Designing a helical minibinder for a PaaI family thioesterase

The starting design is a 68-residue minibinder that lays two helices across a sheet and an adjoining loop of its target, a PaaI family thioesterase from Actinomycetota. All structures and binding changes described here are computed predictions, not experimental observations.

Target sequence: MTHERSLFVPWDRPSPMLDAIGGFARHVSDPLRAGFTVDAPKTNARGLLHGGVIAAIGDVAIGYALAVRSDPPAGLVTVNLSCDLLGTARAGDWVDVLITPTRAGRRLAAGTATFTSTRVIAHVTALFMPAVPVGGPTGDRAAVAS

Starting design: SYSEEELRSMLRLRSKIKARIVELAEAEGMTVTKVGGKYSITVDMPEDDPEKEEVDELVEEMLDMLNA

Computed backbone of the complex, before any changes:
Amino acid sequence: MTHERSLFVPWDRPSPMLDAIGGFARHVSDPLRAGFTVDAPKTNARGLLHGGVIAAIGDVAIGYALAVRSDPPAGLVTVNLSCDLLGTARAGDWVDVLITPTRAGRRLAAGTATFTSTRVIAHVTALFMPAVPVGGPTGDRAAVAS
Amino acid sequence: SYSEEELRSMLRLRSKIKARIVELAEAEGMTVTKVGGKYSITVDMPEDDPEKEEVDELVEEMLDMLNA
């Protein structure tokens, strides 16, 4: 699969966590596509892409893709996040992220993200539910989309 | 188009999602059974429970994914 980096723009929904890891990019028109350069905040002590960063970006990117389709009024809450870490990427590498939604239902949403550099380096799978309705406390789980 | 490797990867990921749905259902107190390759879910709740409609919709969506 070929990517053109000029078709990716910086993620435009601010988050303290995303800012701390240097952010990532979304495709200008395809909500199923994201990507990033492995910069210093994304690396472990050996200069390799941190597995926790893969999990964090996957969570946000999958949640966004599902929320665009389902338009949940209070957003989505992550209820399961699972990662297969299959390879590595180095500082300076571009990593392509391809989201495959499985379902964007009213009560349950699911999807995967495949991270690719020279080859597939990770898969992230996630399940989401709509956030708790208005009038009660929310946020006993992480909210990732919108 | 998809290569053979991509198709194999997609099938593996779908199996992982199914396993996580089963785990989620059981964590919510639901009973998940599989007979002849088909999943069923039962929930012990009163018919007049105010959450009944929401739970029924969730179960329906879980089953749609499990039995796809």
């Amino acid at each position: 699969m070929t990517h053109e980096r000029s078709l990716f723009v910086p993620w435009d929904r601010p988050s303290p966590m995303l800012d701390a890891i240097g952010g990532f990019a979304r495709h200008v028109s395809d909500p199923l596509r994201a990507g990033f350069t492995v910069d210093a905040p994304k690396t472990n002590a050996r200069g390799l892409l941190h597995g926790g960063v893969i999990a964090a970006i996957g969570d946000v990117a999958i949640g966004y893709a599902l929320a665009v389709r389902s338009d949940p009024p209070a957003g989505l809450v992550t209820v399961n996040l699972s990662c297969d870490l299959l390879g590595t990427a180095r500082a300076g590498d571009w990593v392509d992220v391809l989201i495959t939604p499985t379902r964007a239902g009213r009560r349950l949403a699911a999807g995967t993200a495949t991270f690719t550099s020279t080859r597939v380096i990770a898969h992230v799978t996630a399940l989401f539910m709509p956030a708790v309705p208005v009038g009660g406390p929310t946020g006993d789980r992480a909210a990732v989309a919108s | 188009s998809y290569s053979e490797e991509e198709l194999r990867s997609m099938l593996r990921l779908r199996s992982k999602i199914k396993a996580r749905i089963v785990e989620l259902a059981e964590a919510e107190g639901m009973t998940v059974t599989k007979v002849g390759g088909k999943y069923s879910i039962t929930v012990d709740m009163p018919e007049d429970d105010p959450e009944k409609e929401e739970v029924d919709e969730l179960v329906e969506e879980m089953l749609d994914m499990l039995n796809a």

Binder helix 1 covers the strands. Leu13, Ile17, Arg20, Ile21 and Leu24 rest on a surface formed by target Val79, Asn80, Thr112, His123, Thr125, Leu127 and Met129. Ser9 hydrogen-bonds to target His123, and Lys16 forms a salt bridge with target Asp84.

Binder helix 2 faces a basic patch. Glu54, Glu57 and Asp64 pair with target arginines, Glu61 hydrogen-bonds to the loop backbone, and Leu58 and Met65 add nonpolar packing.

Mutations are always in the binder, and each mutant is compared with the working design, the best so far.

1. Glu28→Lys is predicted to stabilize the complex. The glutamate in helix 1 has no steady partner, whereas lysine lies against target Met129, perhaps helped by its longer hydrocarbon stem. Binder Leu24 gives up Met129, and Ile21 gains target Leu108. This mutant becomes the working design.

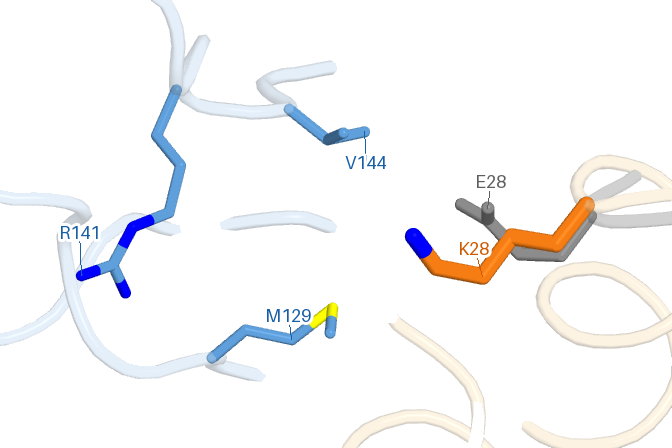
Glu28→Lys near target Met129, with the old side chain gray, the new one orange and target residues blue. Only one of the repeated predictions is pictured each time, with dashes for its possible hydrogen bonds; a bond that most other predictions lack is treated as absent in the text.

2. Lys16→Asn with Ile21→Val is expected to reduce affinity. Neutral asparagine loses the salt bridge to target Asp84, while the shorter valine keeps target Leu127 but no longer reaches Leu108. Either loss could matter, and a new bridge from binder Glu61 to target Arg103 apparently does not compensate.

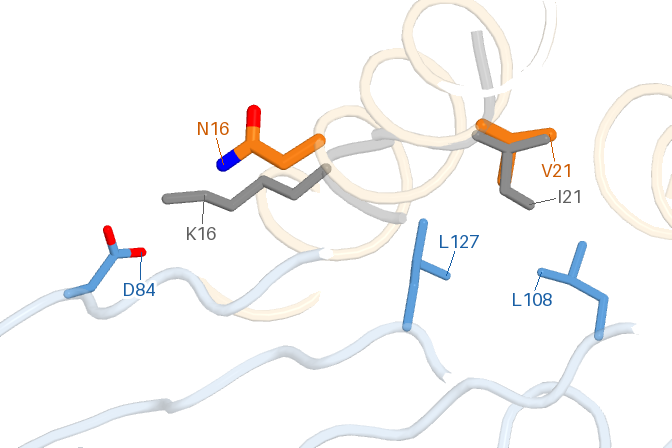
Lys16→Asn and Ile21→Val with target Asp84, Leu108 and Leu127.

3. Arg20→Gln with Glu61→Lys is predicted to be severely damaging. Arg20 ordinarily touches target Asn80 and Leu127, and Glu61 bonds to the backbone of target Arg106, Arg107 and Leu108. The mutant cannot be placed reliably. Lysine plausibly suits this basic loop poorly, although the two effects cannot be separated.

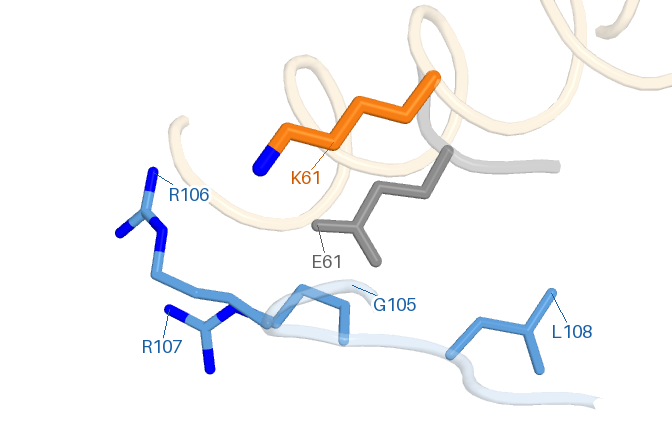
Glu61→Lys, laid onto the earlier pose, beside target residues Gly105 to Leu108.

4. Leu13→Phe is predicted to destabilize the complex. Both side chains sit on target Thr112 and His123, and binder Met10 gains a contact with target Thr100. The contacts do not explain the decline, though a rigid ring may fit the sheet less well.

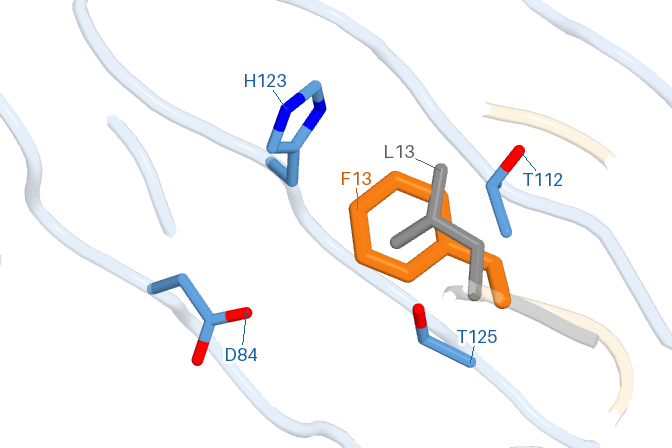
Leu13→Phe with target Thr112, His123 and Thr125.

5. Gly36→Asp with Glu61→Gln is expected to reduce affinity sharply. Position 36, in a binder loop, has no steady target contact before or after, and glutamine keeps the glutamate's packing and backbone hydrogen bonds. Contacts therefore offer no explanation; lost charge at 61 or strain in the binder loop could contribute.

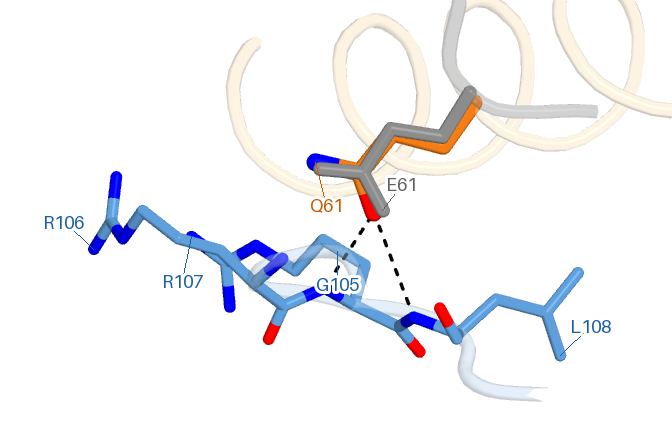
Glu61→Gln beside target Gly105, Arg106, Arg107 and Leu108.

6. Leu24→Pro is predicted to destabilize the complex greatly. Leucine rests against target Val79, while the proline mutant has no dependable binding arrangement. Proline lacks the amide hydrogen needed for helical hydrogen bonding, so it probably distorts helix 1.

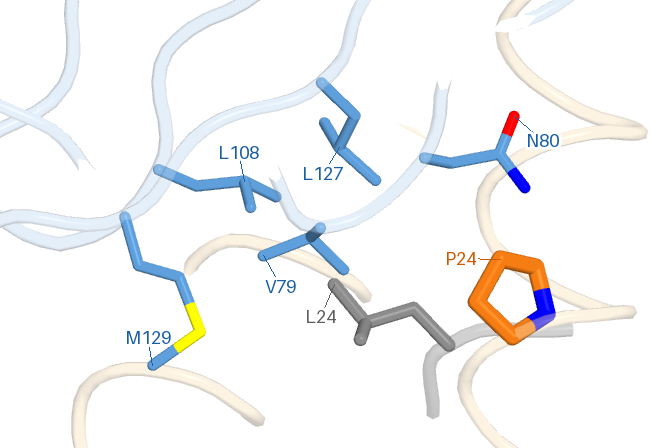
Leu24→Pro near target Val79, Leu127 and Met129.

7. Glu61→Gln, now alone, is predicted to be highly damaging. This time no trustworthy placement emerges, so the loop contacts cannot be assessed. Glutamine is nearly the size of glutamate but neutral, which suggests that charge matters where the side chain meets backbone amides among arginines.

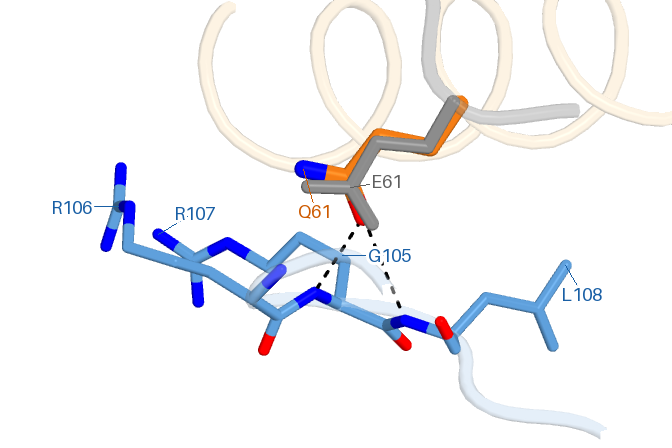
Glu61→Gln with the target loop from Gly105 to Leu108.

8. Glu57→Thr with Glu61→Ser is expected to reduce affinity greatly. Glu57 normally bridges to target Arg106 and Arg107, on the loop that Glu61 holds. The mutant's position is uncertain, but two short, neutral side chains probably lack the reach and charge to replace these acids.

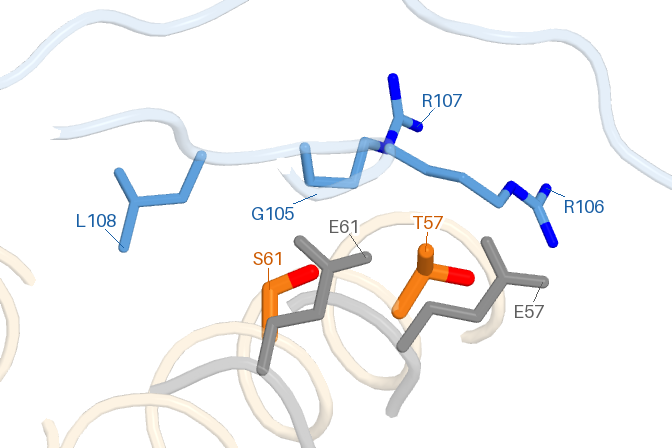
Glu57→Thr and Glu61→Ser near target Arg106 and Arg107.

9. Ile21→Met is predicted to be damaging. Methionine touches target Leu108 and Leu127 just as isoleucine does, so the partners reveal no cause. One possibility is that the flexible chain costs more to immobilize than a compact, branched one.

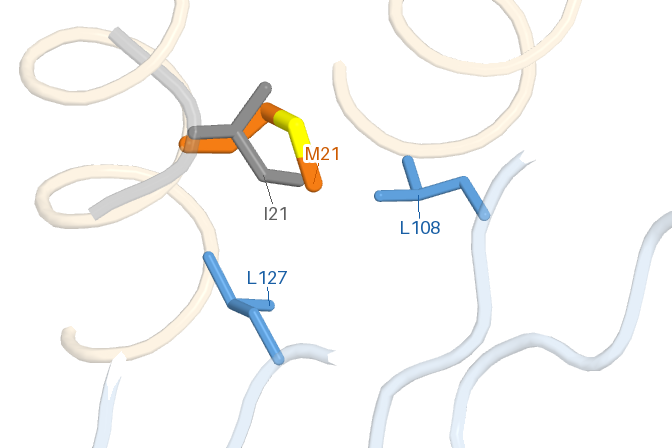
Ile21→Met with target Leu108 and Leu127.

10. Leu13→Arg is predicted to destabilize the complex. Arginine stays against target His123 and adds a hydrogen bond to it, but leaves Thr112. Binder Arg20 also loses target Leu127, and Ile21 loses target Leu108. The polar bond seems a poor trade for this packing.

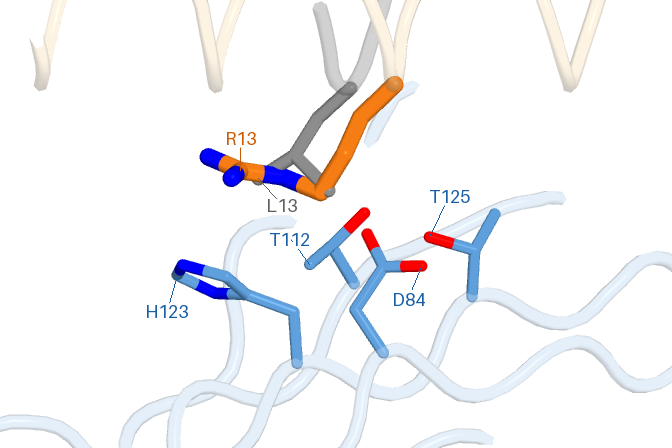
Leu13→Arg with target Asp84, Thr112 and His123.

11. Glu61→Phe is expected to reduce affinity drastically. The model finds no convincing way to seat this mutant. A phenyl ring has no charge and cannot reproduce the glutamate's bonds to the target backbone, which likely removes an anchor for helix 2.

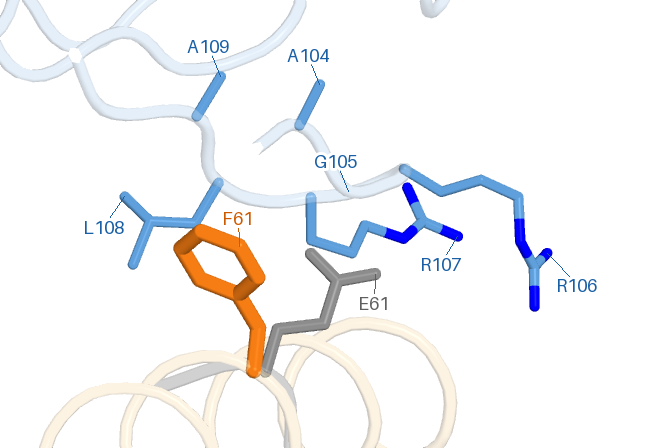
Glu61→Phe, overlaid on the earlier pose, beside target residues Ala104 to Ala109.

12. Glu5→Ser with Glu54→Asp is predicted to be damaging. Neither residue at position 5 engages the target steadily, and Asp54 retains both the packing and the salt bridge with target Arg107. The contacts leave this unexplained, although both replacements generally favor helices less than glutamate does.

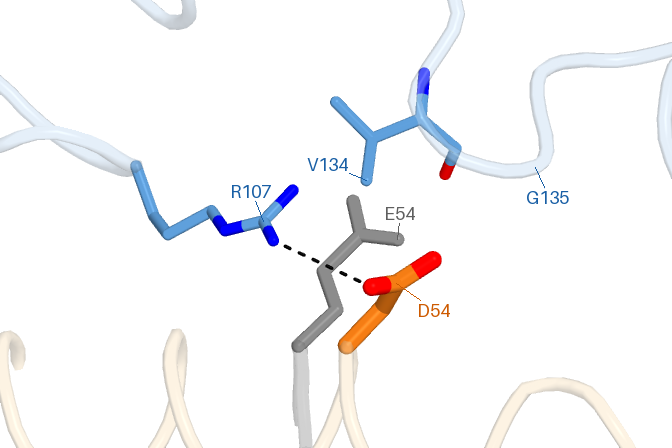
Glu54→Asp near target Arg107.

13. Met65→Ile is expected to enhance affinity. Near the end of helix 2, methionine touches target Arg103 and Leu108, whereas isoleucine keeps only Arg103. Its contacts do not account for the gain, but a less flexible side chain may be easier to hold in place. The working design now carries Lys28 and Ile65.

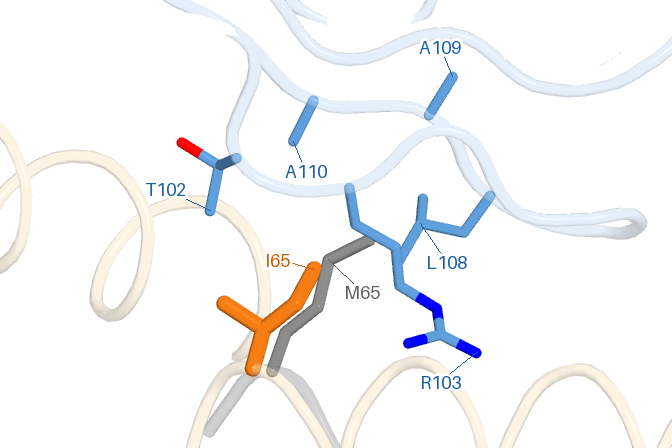
Met65→Ile with target Thr102, Arg103 and Leu108.

14. Ile21→Tyr is predicted to destabilize the complex severely. Isoleucine nestles against target Leu108 and Leu127, and with tyrosine the binder has no reliable placement. A large ring with a polar tip is probably hard to accommodate against these leucines.

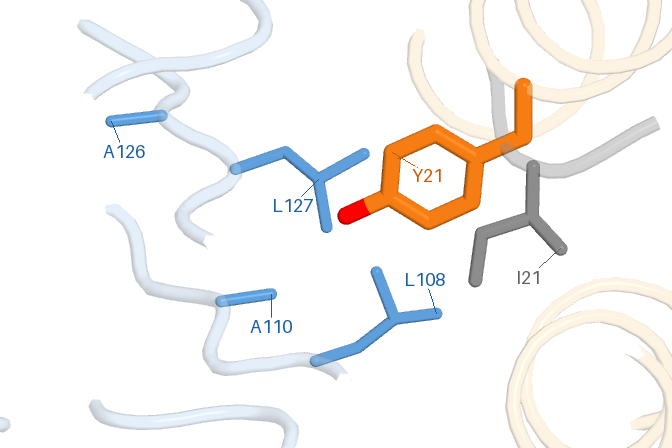
Ile21→Tyr near target Leu108, Ala110 and Leu127.

15. Glu57→Arg with Glu61→Lys is predicted to be very damaging. In the working design these acids pair with target Arg107 and Arg103, respectively. How the mutant would sit is unresolved, but reversing both charges presumably turns attraction into repulsion.

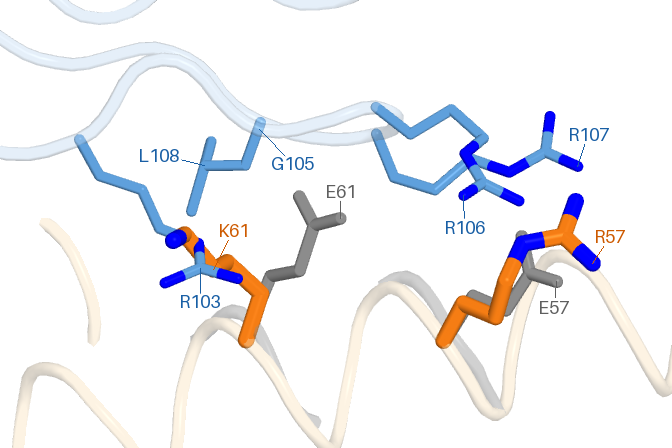
Glu57→Arg and Glu61→Lys, laid onto the earlier pose, with target Arg103, Arg106 and Arg107.

16. Leu58→Phe is expected to reduce affinity steeply. The ring keeps leucine's contacts with target Arg107 and Met129 and adds Leu108, yet binder Ser9 loses its hydrogen bond to target His123. Extra bulk on helix 2 may shift the seating of the whole binder.

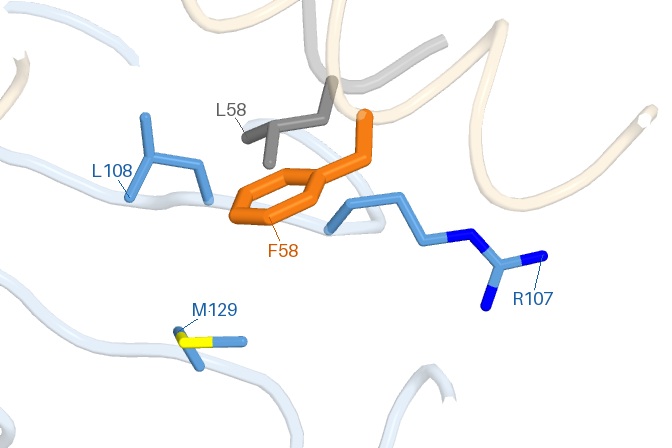
Leu58→Phe with target Arg107, Leu108 and Met129.

17. Leu58→Val with Glu61→Val is predicted to be strongly destabilizing. Both original residues lie against the target loop, and the mutant has no well-defined position. Valine shortens the reach at 58 and removes the carboxylate at 61. Other Glu61 mutants suggest that the latter could suffice, so Val58 cannot be judged separately.

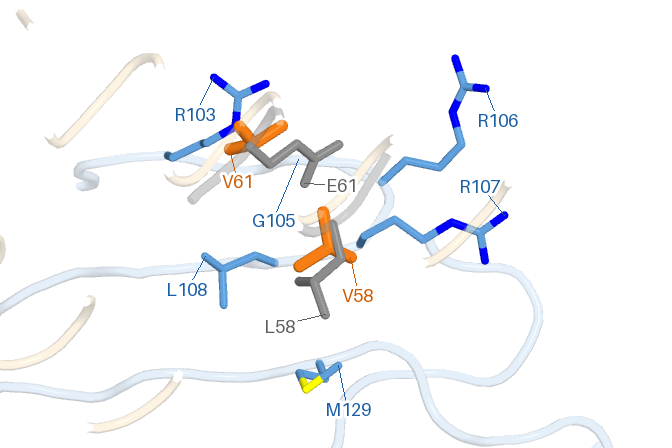
Leu58→Val and Glu61→Val, overlaid on the earlier pose, near target Arg107, Leu108 and Met129.

18. Ser9→Thr with Arg20→Ala is predicted to be advantageous. Threonine exchanges a hydrogen bond to target His123 for packing against it, and alanine keeps target Asn80 while releasing Leu127. Elsewhere, binder Arg12 gains a salt bridge to target Asp84, Lys16 a hydrogen bond to target Ser82, and Leu58 a contact with target Leu108. Helix 1 may settle better on the sheet, though neither mutation can be credited alone. Both are kept.

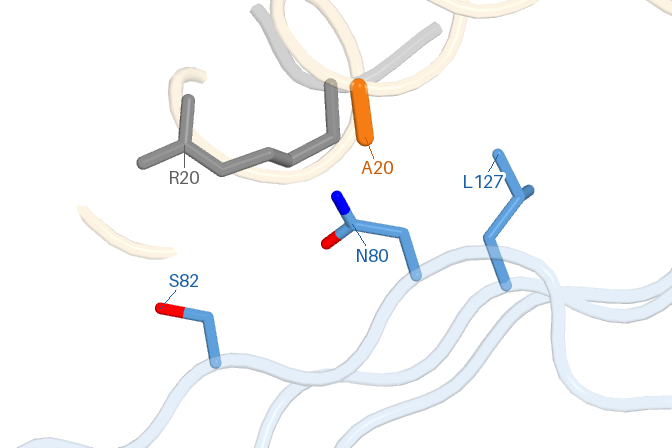
Arg20→Ala with target Asn80, Ser82 and Leu127.

The best design overall combines Ser9→Thr, Arg20→Ala, Glu28→Lys and Met65→Ile. It is predicted to form a far more stable complex than the starting design, and its interface is modelled with confidence.

Final design: SYSEEELRTMLRLRSKIKAAIVELAEAKGMTVTKVGGKYSITVDMPEDDPEKEEVDELVEEMLDILNA

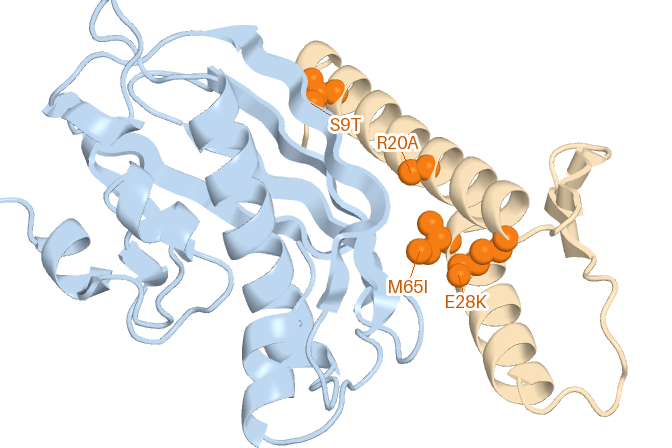
The final complex, with the target pale blue, the binder pale orange and side chains that differ from the start as orange spheres.

For this target, the predictions favor an acidic helix against the basic loop. Binder Glu61 is the clearest requirement, combining negative charge with hydrogen bonds to the target backbone. Glu54, Glu57 and Asp64 supply further salt bridges. Beside them, leucine is preferred to phenylalanine at 58, and isoleucine to methionine at 65.

Over the strands, the predictions favor medium-sized aliphatic side chains at binder positions 13, 21 and 24, lysine at 28, and Thr9 and Ala20 as a pair, with Arg12 and Lys16 facing target Asp84. They argue against aromatic rings at 13, 21 or 58, arginine at 13, methionine at 21, proline at 24, and neutral or positive residues at 61.